# Mutations in an antibody Fv designed against Pseudomonas HslU

The target is HslU (LapA), the ATP-binding subunit of the Pseudomonas Hsl protease.

Target sequence, possibly a single domain: MSKIASPVSQARDSYELVGRRIQRLIAAPGVQKVQVVTVARNDDESPEAWQQVLQEIEDTSGVRMERLESGAVRIGWREYCEA

Starting heavy (HC) and light (LC) chains, each numbered sequentially: VH: EVQLVESGGGLVQPGGSLRLSCEASEILFGFYGMNWVRQAPGKGLEWVSIINLFSLTEYADSVKGRFTISRDNSKNTMYLQMNSLRAEDTAVYYCARDYQAGAFDFWGQGTLVTVSS VL: QSVLTQPPSVSAAPGQKVTISCSGSSSNIGYGYMSWYQQLPGTAPKLLIYDNNERPSGIPDRFSGSKSGTSATLGITGLQTGDEADYYCGTYDYIDLYSVFGGGTKLTVL

The predicted pose of the binder on its target:
């Protein structure tokens, strides 16, 4: 995947990379049972894309996000939020 | 209880466009996403499209480039814009909530789209 | 051409049991959770089984699910005439992040 993309396409690809990674984490069988996950930005992920993804999570009803001292975030939903 | 109501179906000529809506009775748009699923007369279920909380979308190959899924959280509504319609798009279109990654716990009653001359 | 393969039909007498199979791949059935749906004539599908073997509230325990490798099975015991319906398996493709369905199985209670 060495194809060189335009700057706009690269920004969209960066956002989708982060978003898909987090979507896979929240969909994982074990995570679905506890309805909470802690996630940090990978070194190869755009800080701008990371912040955009976090903003989408913060804007979502029924989801709680806590920013941790390490820079990671804890994302909880449904029964986790109501406990 | 969650209720999903689709609307916007009807008769349209090939090459035409329709916009379907799926309105939820309460805030639904959650972590796993909302989906469109269609069923042609006498046929099985065919997944069409998903939109998740990151506004990431996926489409069945049969509709890519022609259909666009979107949502408006302020109206608790999801949409399917269908362009360049073909006869094979004739189906009942359901919206469905994904309870946890592939478990659709609430379905609407469907809206019929007929593509015919 | 459904991604998941189901027999097109099955039948059994009232009071008997039947199983409906669903075959897929490592990226869908092999990794994720299976769901099953019942569709009575003229109605929308209804979730019957999730998480391979869990029943939503209101689904009687004569409906059961299981998964092994890249195959899943819906079991129905104590068949009733009201069980005549189309049954679909479904799962999530964890790699590509979308849902897939089987082609459906028509159950006839004779």
């Amino acid at each position: 995947m060495s194809k060189i993309a335009s700057p706009v396409s690269q920004a969209r690809d960066s956002y989708e990379l982060v978003g898909r990674r987090i979507q896979r984490l929240i969909a994982a069988p074990g995570v679905q049972k506890v309805q909470v996950v802690t996630v940090a930005r990978n070194d190869d992920e755009s800080p701008e894309a990371w912040q955009q993804v976090l903003q989408e999570i913060e804007d979502t009803s029924g989801v709680r996000m806590e920013r941790l001292e390490s820079g990671a975030v804890r994302i909880g939903w449904r029964e986790y939020c109501e406990a | 209880e969650v209720q999903l109501v689709e609307s916007g179906g009807g008769l349209v000529q090939p090459g035409g466009s329709l916009r379907l809506s799926c309105e939820a009775s309460e805030i639904l748009f959650g972590f796993y996403g909302m989906n469109w699923v269609r069923q042609a007369p006498g046929k099985g279920l065919e997944w069409v499209s998903i939109i998740n909380l990151f506004s990431l979308t996926e489409y069945a190959d049969s509709v890519k480039g022609r259909f666009t899924i979107s949502r408006d959280n302020s109206k608790n509504t999801m949409y399917l814009q269908m362009n360049s319609l073909r006869a094979e798009d004739t189906a009942v279109y359901y919206c469905a909530r994904d309870y946890q990654a592939g478990a659709f716990d609430f379905w609407g009653q469907g809206t019929l789209v007929t593509v015919s001359s | 051409q459904s991604v998941l393969t189901q027999p097109p039909s099955v039948s059994a007498a009232p009071g008997q049991k039947v199983t409906i199979s669903c075959s897929g791949s490592s990226s869908n059935i092999g990794y994720g959770y299976m769901s099953w749906y019942q569709q009575l004539p003229g109605t929308a599908p209804k979730l019957l089984i999730y998480d391979n073997n869990e029943r939503p509230s209101g689904i009687p325990d004569r409906f059961s699910g299981s998964k092994s490798g890249t195959s899943a099975t819906l079991g129905i015991t104590g068949l009733q005439t009201g069980d005549e319906a189309d049954y679909y398996c479904g799962t999530y493709d964890y790699i590509d992040l979308y849902s897939v369905f089987g082609g459906g199985t028509k159950l006839t209670v004779l």

All structures and effects described here are computed predictions, not measurements.

## HC A101P + F104L

With HC A101P + F104L in CDR-H3, predicted affinity rises, and this mutant becomes the template for further mutations. Alanine only grazes target A27 and Q32, whereas proline's ring rests against both. HC position 104 makes no lasting contact either way, and LC L97 loses target R20. The proline is the likelier contributor, although neither mutation is tested alone.

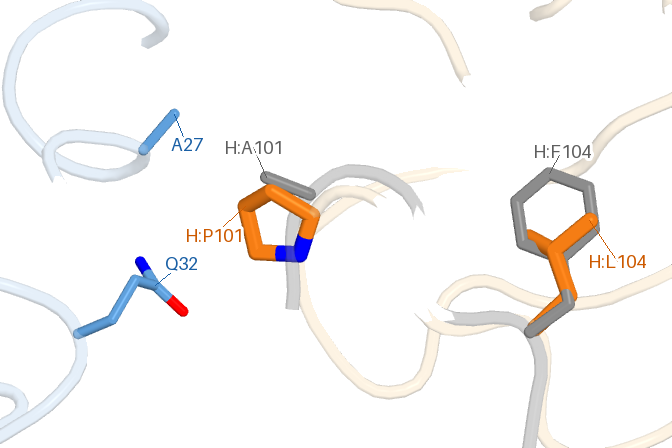
HC A101P + F104L with target A27 and Q32, showing old side chains in gray, new ones in orange and target residues in blue. In every panel, a dashed line is a polar contact in that particular model; the discussion ignores those that don't recur across predictions.

## LC Y33F + Y94F

Predicted affinity falls sharply with LC Y33F + Y94F. Lacking a hydroxyl, LC F33 cannot hydrogen-bond to the backbone of target P29, and it also leaves Q32 and K33. LC F94 gains a backbone hydrogen bond to target R24 but loses P29. A poorer fit around this proline may explain the decline.

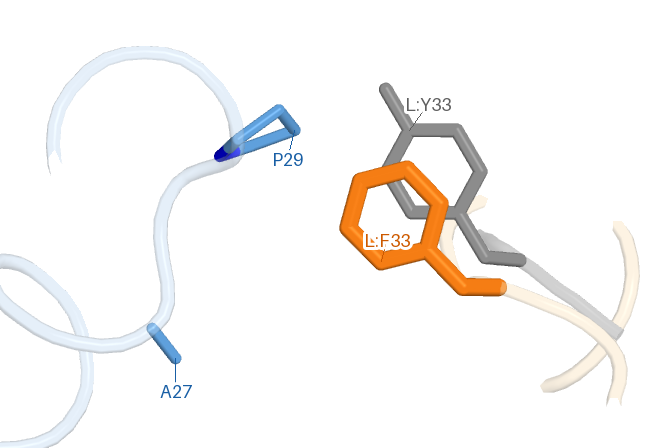
LC Y33F with target A27 and P29, the old binder overlaid on the new pose.

## HC N52G + LC L97T

HC N52G + LC L97T lowers predicted affinity. Glycine removes the asparagine's hydrogen bond and packing with target Q23, while threonine only brushes R20 and R24 where leucine lay against Q23 and R24. Both mutations uncover Q23, so either could be responsible.

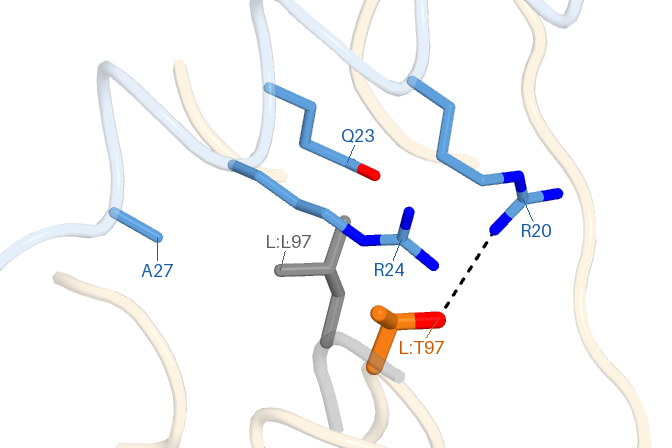
LC L97T with target R20, Q23, R24 and A27.

## HC Y99E

For HC Y99E, predicted affinity falls steeply. Glutamate keeps the backbone hydrogen bond to target R78 and replaces aromatic packing with a salt bridge. The pose shifts, moving HC F31 from target I26, V63 and W77 to G62 and R78. An opposite charge apparently cannot substitute for a ring against this arginine.

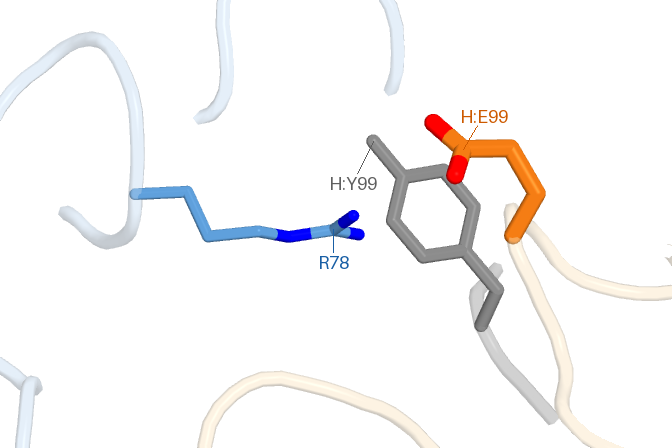
HC Y99E with target R78.

## HC E58D + LC Y92A

HC E58D + LC Y92A brings a large fall in predicted affinity. Aspartate keeps the charge but loses the salt bridge to target R20, probably because it is shorter. Alanine removes a marginal contact with target A27, and nearby LC Y94 loses A27 and P29, suggesting that LC Y92 may support CDR-L3.

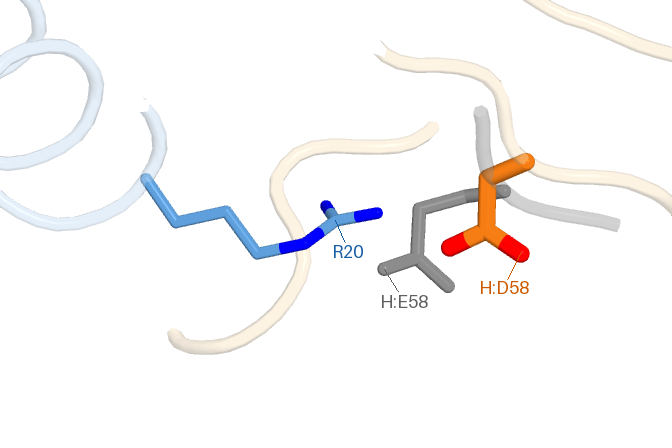
HC E58D with target R20.

## LC Y31K

Predicted affinity falls with LC Y31K. This CDR-L1 tyrosine lies against target P29, whereas lysine finds no stable partner. Aromatic faces pair well with proline rings, and a flexible, charged chain is probably a poor replacement.

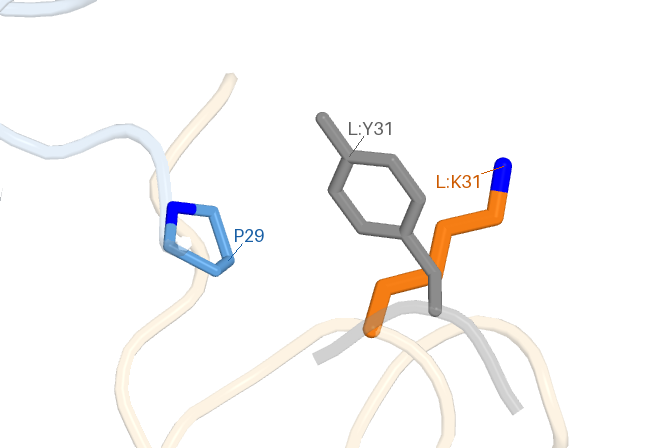
LC Y31K with target P29.

## HC E58V + Y99W

With HC E58V + Y99W, predicted affinity falls far below the template's. Valine cannot form the salt bridge to target R20, and tryptophan enlarges the ring that lay against R78. The mutant cannot be placed reliably, so its new contacts are unknown.

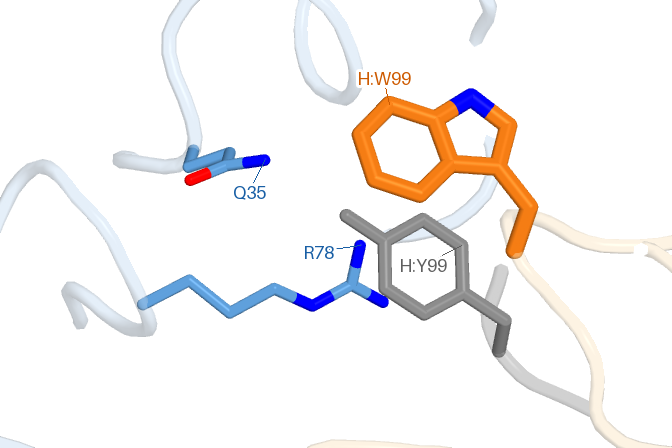
HC Y99W with target Q35 and R78.

## HC E58I + LC Y31F

HC E58I + LC Y31F reduces predicted affinity. Isoleucine forfeits the salt bridge to target R20, and phenylalanine fails to keep the tyrosine's contact with P29 despite retaining a ring. Either loss could account for the result.

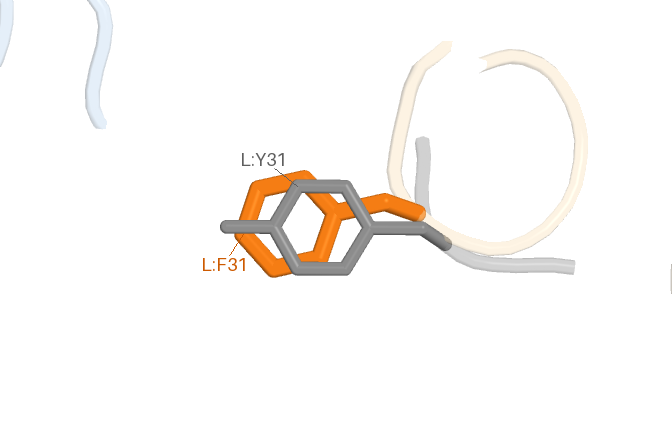
LC Y31F, the old binder overlaid on the new pose.

## LC Y33K + L97F

Predicted affinity drops markedly for LC Y33K + L97F. Lysine replaces the ring covering target P29, Q32 and K33, and phenylalanine adds bulk where leucine met Q23 and R24. Lost packing and crowding are both plausible, but the modelled complex is too uncertain to distinguish them.

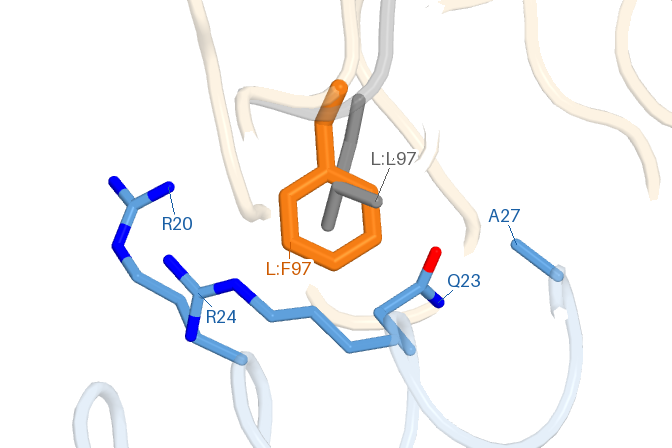
LC L97F overlaid on the template's pose, with target R20, Q23, R24 and A27.

## HC P101R + LC Y31L

HC P101R + LC Y31L makes predicted affinity fall sharply. A long cation replaces the compact proline against target A27 and Q32, and leucine replaces the ring on P29. Arginine may fit poorly here, though no dependable pose is available to show it.

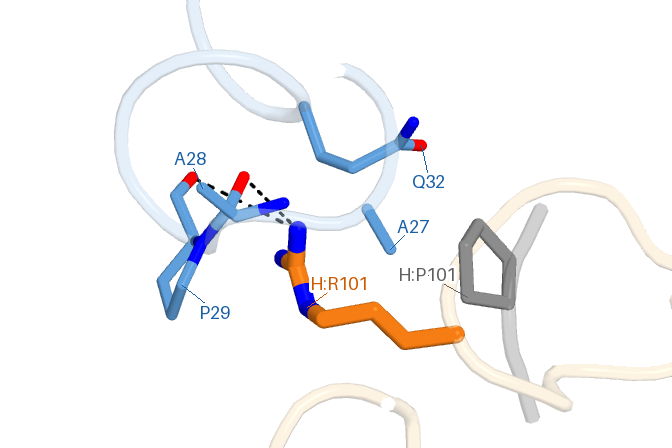
HC P101R with target A27, A28, P29 and Q32.

## HC Q100P

With HC Q100P, predicted affinity falls greatly. The template's glutamine only skims target Q32 and R78, so lost contacts explain little, and the mutant's placement is uncertain. Proline restricts the backbone and may distort CDR-H3 beside HC P101.

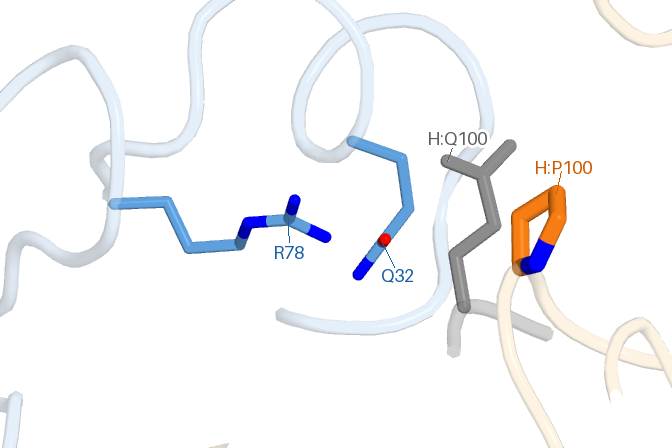
HC Q100P with target Q32 and R78.

## HC L28I + LC Y92N

A large fall in predicted affinity follows HC L28I + LC Y92N. HC L28 has no persistent target contact, LC Y92 only grazes target A27, and the mutant yields no trustworthy pose. The contacts do not explain the result, which might reflect altered loop shape.

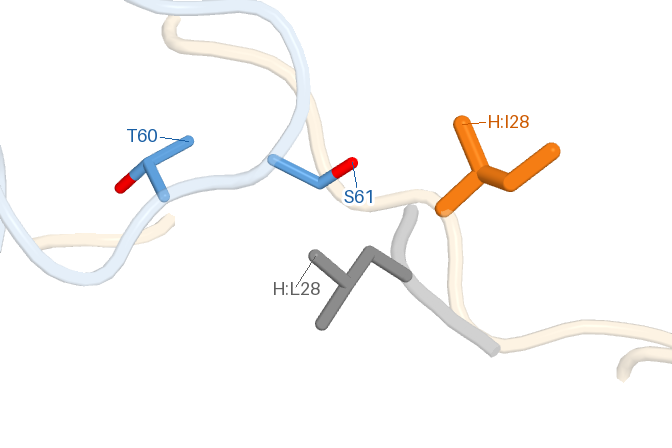
HC L28I with target T60 and S61.

## HC F54S + LC L97N

Predicted affinity falls steeply with HC F54S + LC L97N. HC F54 nestles among target Y15, G19, I22, Q23, V53, E56 and I57, bridging two helices, while LC L97 covers Q23 and R24. The new contacts are unresolved, but small polar side chains would probably sacrifice much of this packing.

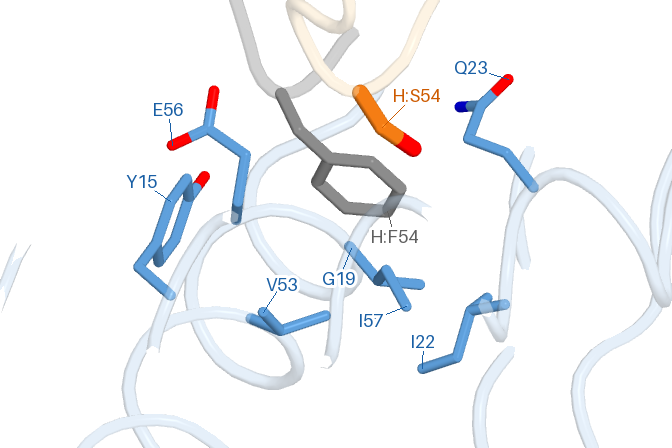
HC F54S overlaid on the template's pose, with target Y15, G19, I22, Q23, V53, E56 and I57.

## HC L28Q

HC L28Q lowers predicted affinity. Glutamine hydrogen-bonds to target E82 where leucine had no regular partner, but the binder shifts and HC F31 trades target I26, V63 and W77 for G62 and R78. An added hydrogen bond thus need not improve the whole interface.

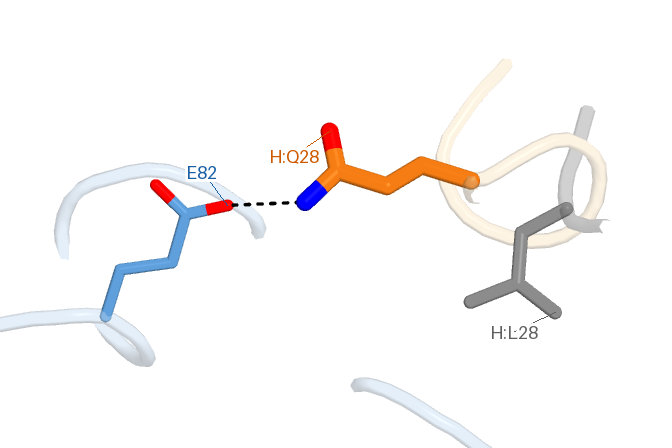
HC L28Q with target E82, the old binder overlaid on the new pose.

## HC L28T

With HC L28T, predicted affinity also falls. Neither leucine nor threonine consistently touches the target, yet the pose shifts and HC F31 changes partners in the same way. Position 28 therefore seems to act indirectly, perhaps through the shape of CDR-H1.

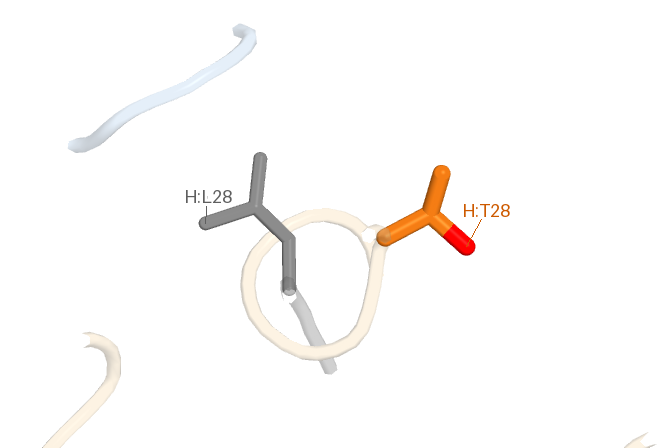
HC L28T, the old binder overlaid on the new pose.

## HC F29N

HC F29N raises predicted affinity and is carried into the template. Phenylalanine has no settled target contact, while asparagine lightly touches target D59, T60 and S61. A small amide may suit this polar patch, although such faint contacts are an incomplete explanation.

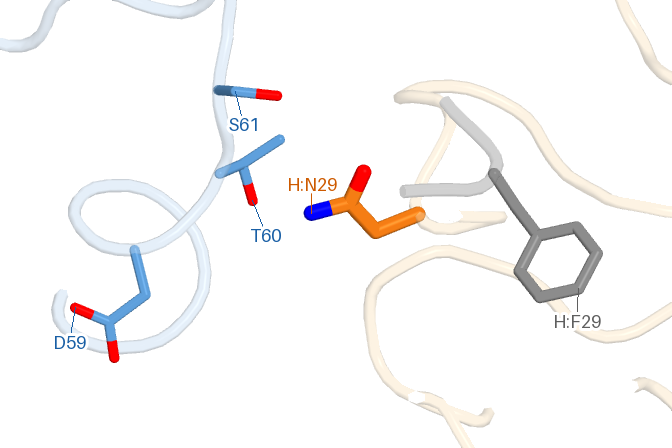
HC F29N with target D59, T60 and S61.

## HC N52F + F54W

Predicted affinity rises with HC N52F + F54W, and both mutations are kept. In this template HC N52 touches target Q23 without a hydrogen bond, and phenylalanine preserves that contact. Tryptophan retains target G19, V53 and I57, gives up Y15, I22 and E56, reaches T60 and hydrogen-bonds to Q23. Its indole offers both a broad nonpolar face and a donor, which may suit this site, but the two mutations are not separated. Elsewhere, HC G30 gains a backbone hydrogen bond to target R78, and HC F31 loses I26, V63 and W77, so those contacts appear dispensable.

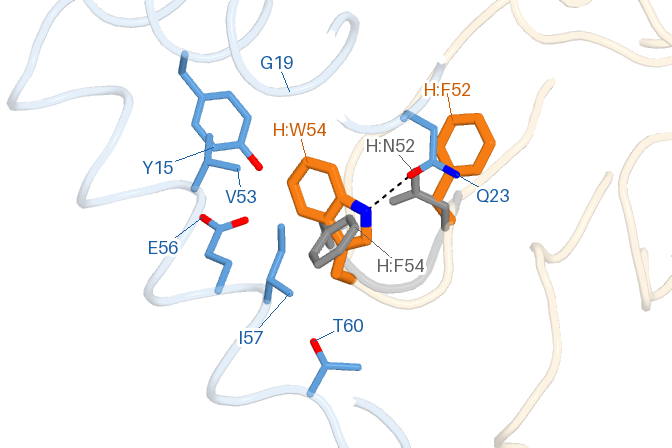
HC N52F + F54W with target Y15, G19, Q23, V53, E56, I57 and T60, the old binder overlaid on the new pose.

## HC F29N + N52F + F54W + A101P + F104L

The best design combines these HC mutations with an unchanged LC. Its predicted affinity is far above that of the starting design, and its interface is modelled with confidence.

Final sequences: VH: EVQLVESGGGLVQPGGSLRLSCEASEILNGFYGMNWVRQAPGKGLEWVSIIFLWSLTEYADSVKGRFTISRDNSKNTMYLQMNSLRAEDTAVYYCARDYQPGALDFWGQGTLVTVSS VL: QSVLTQPPSVSAAPGQKVTISCSGSSSNIGYGYMSWYQQLPGTAPKLLIYDNNERPSGIPDRFSGSKSGTSATLGITGLQTGDEADYYCGTYDYIDLYSVFGGGTKLTVL

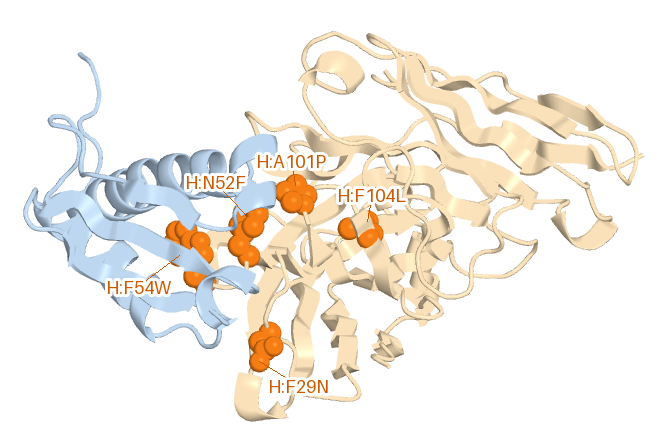
The final complex, with the target pale blue, the binder pale orange and side chains that differ from the start as orange spheres.

The predictions favor a large aromatic at HC 54 between the target's helices, with HC F52 and LC L97 covering target Q23. They also favor glutamate at HC 58 to reach target R20, tyrosine at HC 99 against R78, and compact proline at HC 101 against A27 and Q32. Tyrosines at LC 31, 33 and 94 are preferred around target P29, and asparagine at HC 29 beside the polar D59 to S61 patch.

They disfavor shortening or neutralizing HC E58, exchanging interface rings for charged or small polar side chains, and placing proline at HC 100, although several of these lessons rest on paired mutations. HC L28 and LC Y92 also appear best retained, despite having little direct contact with the target.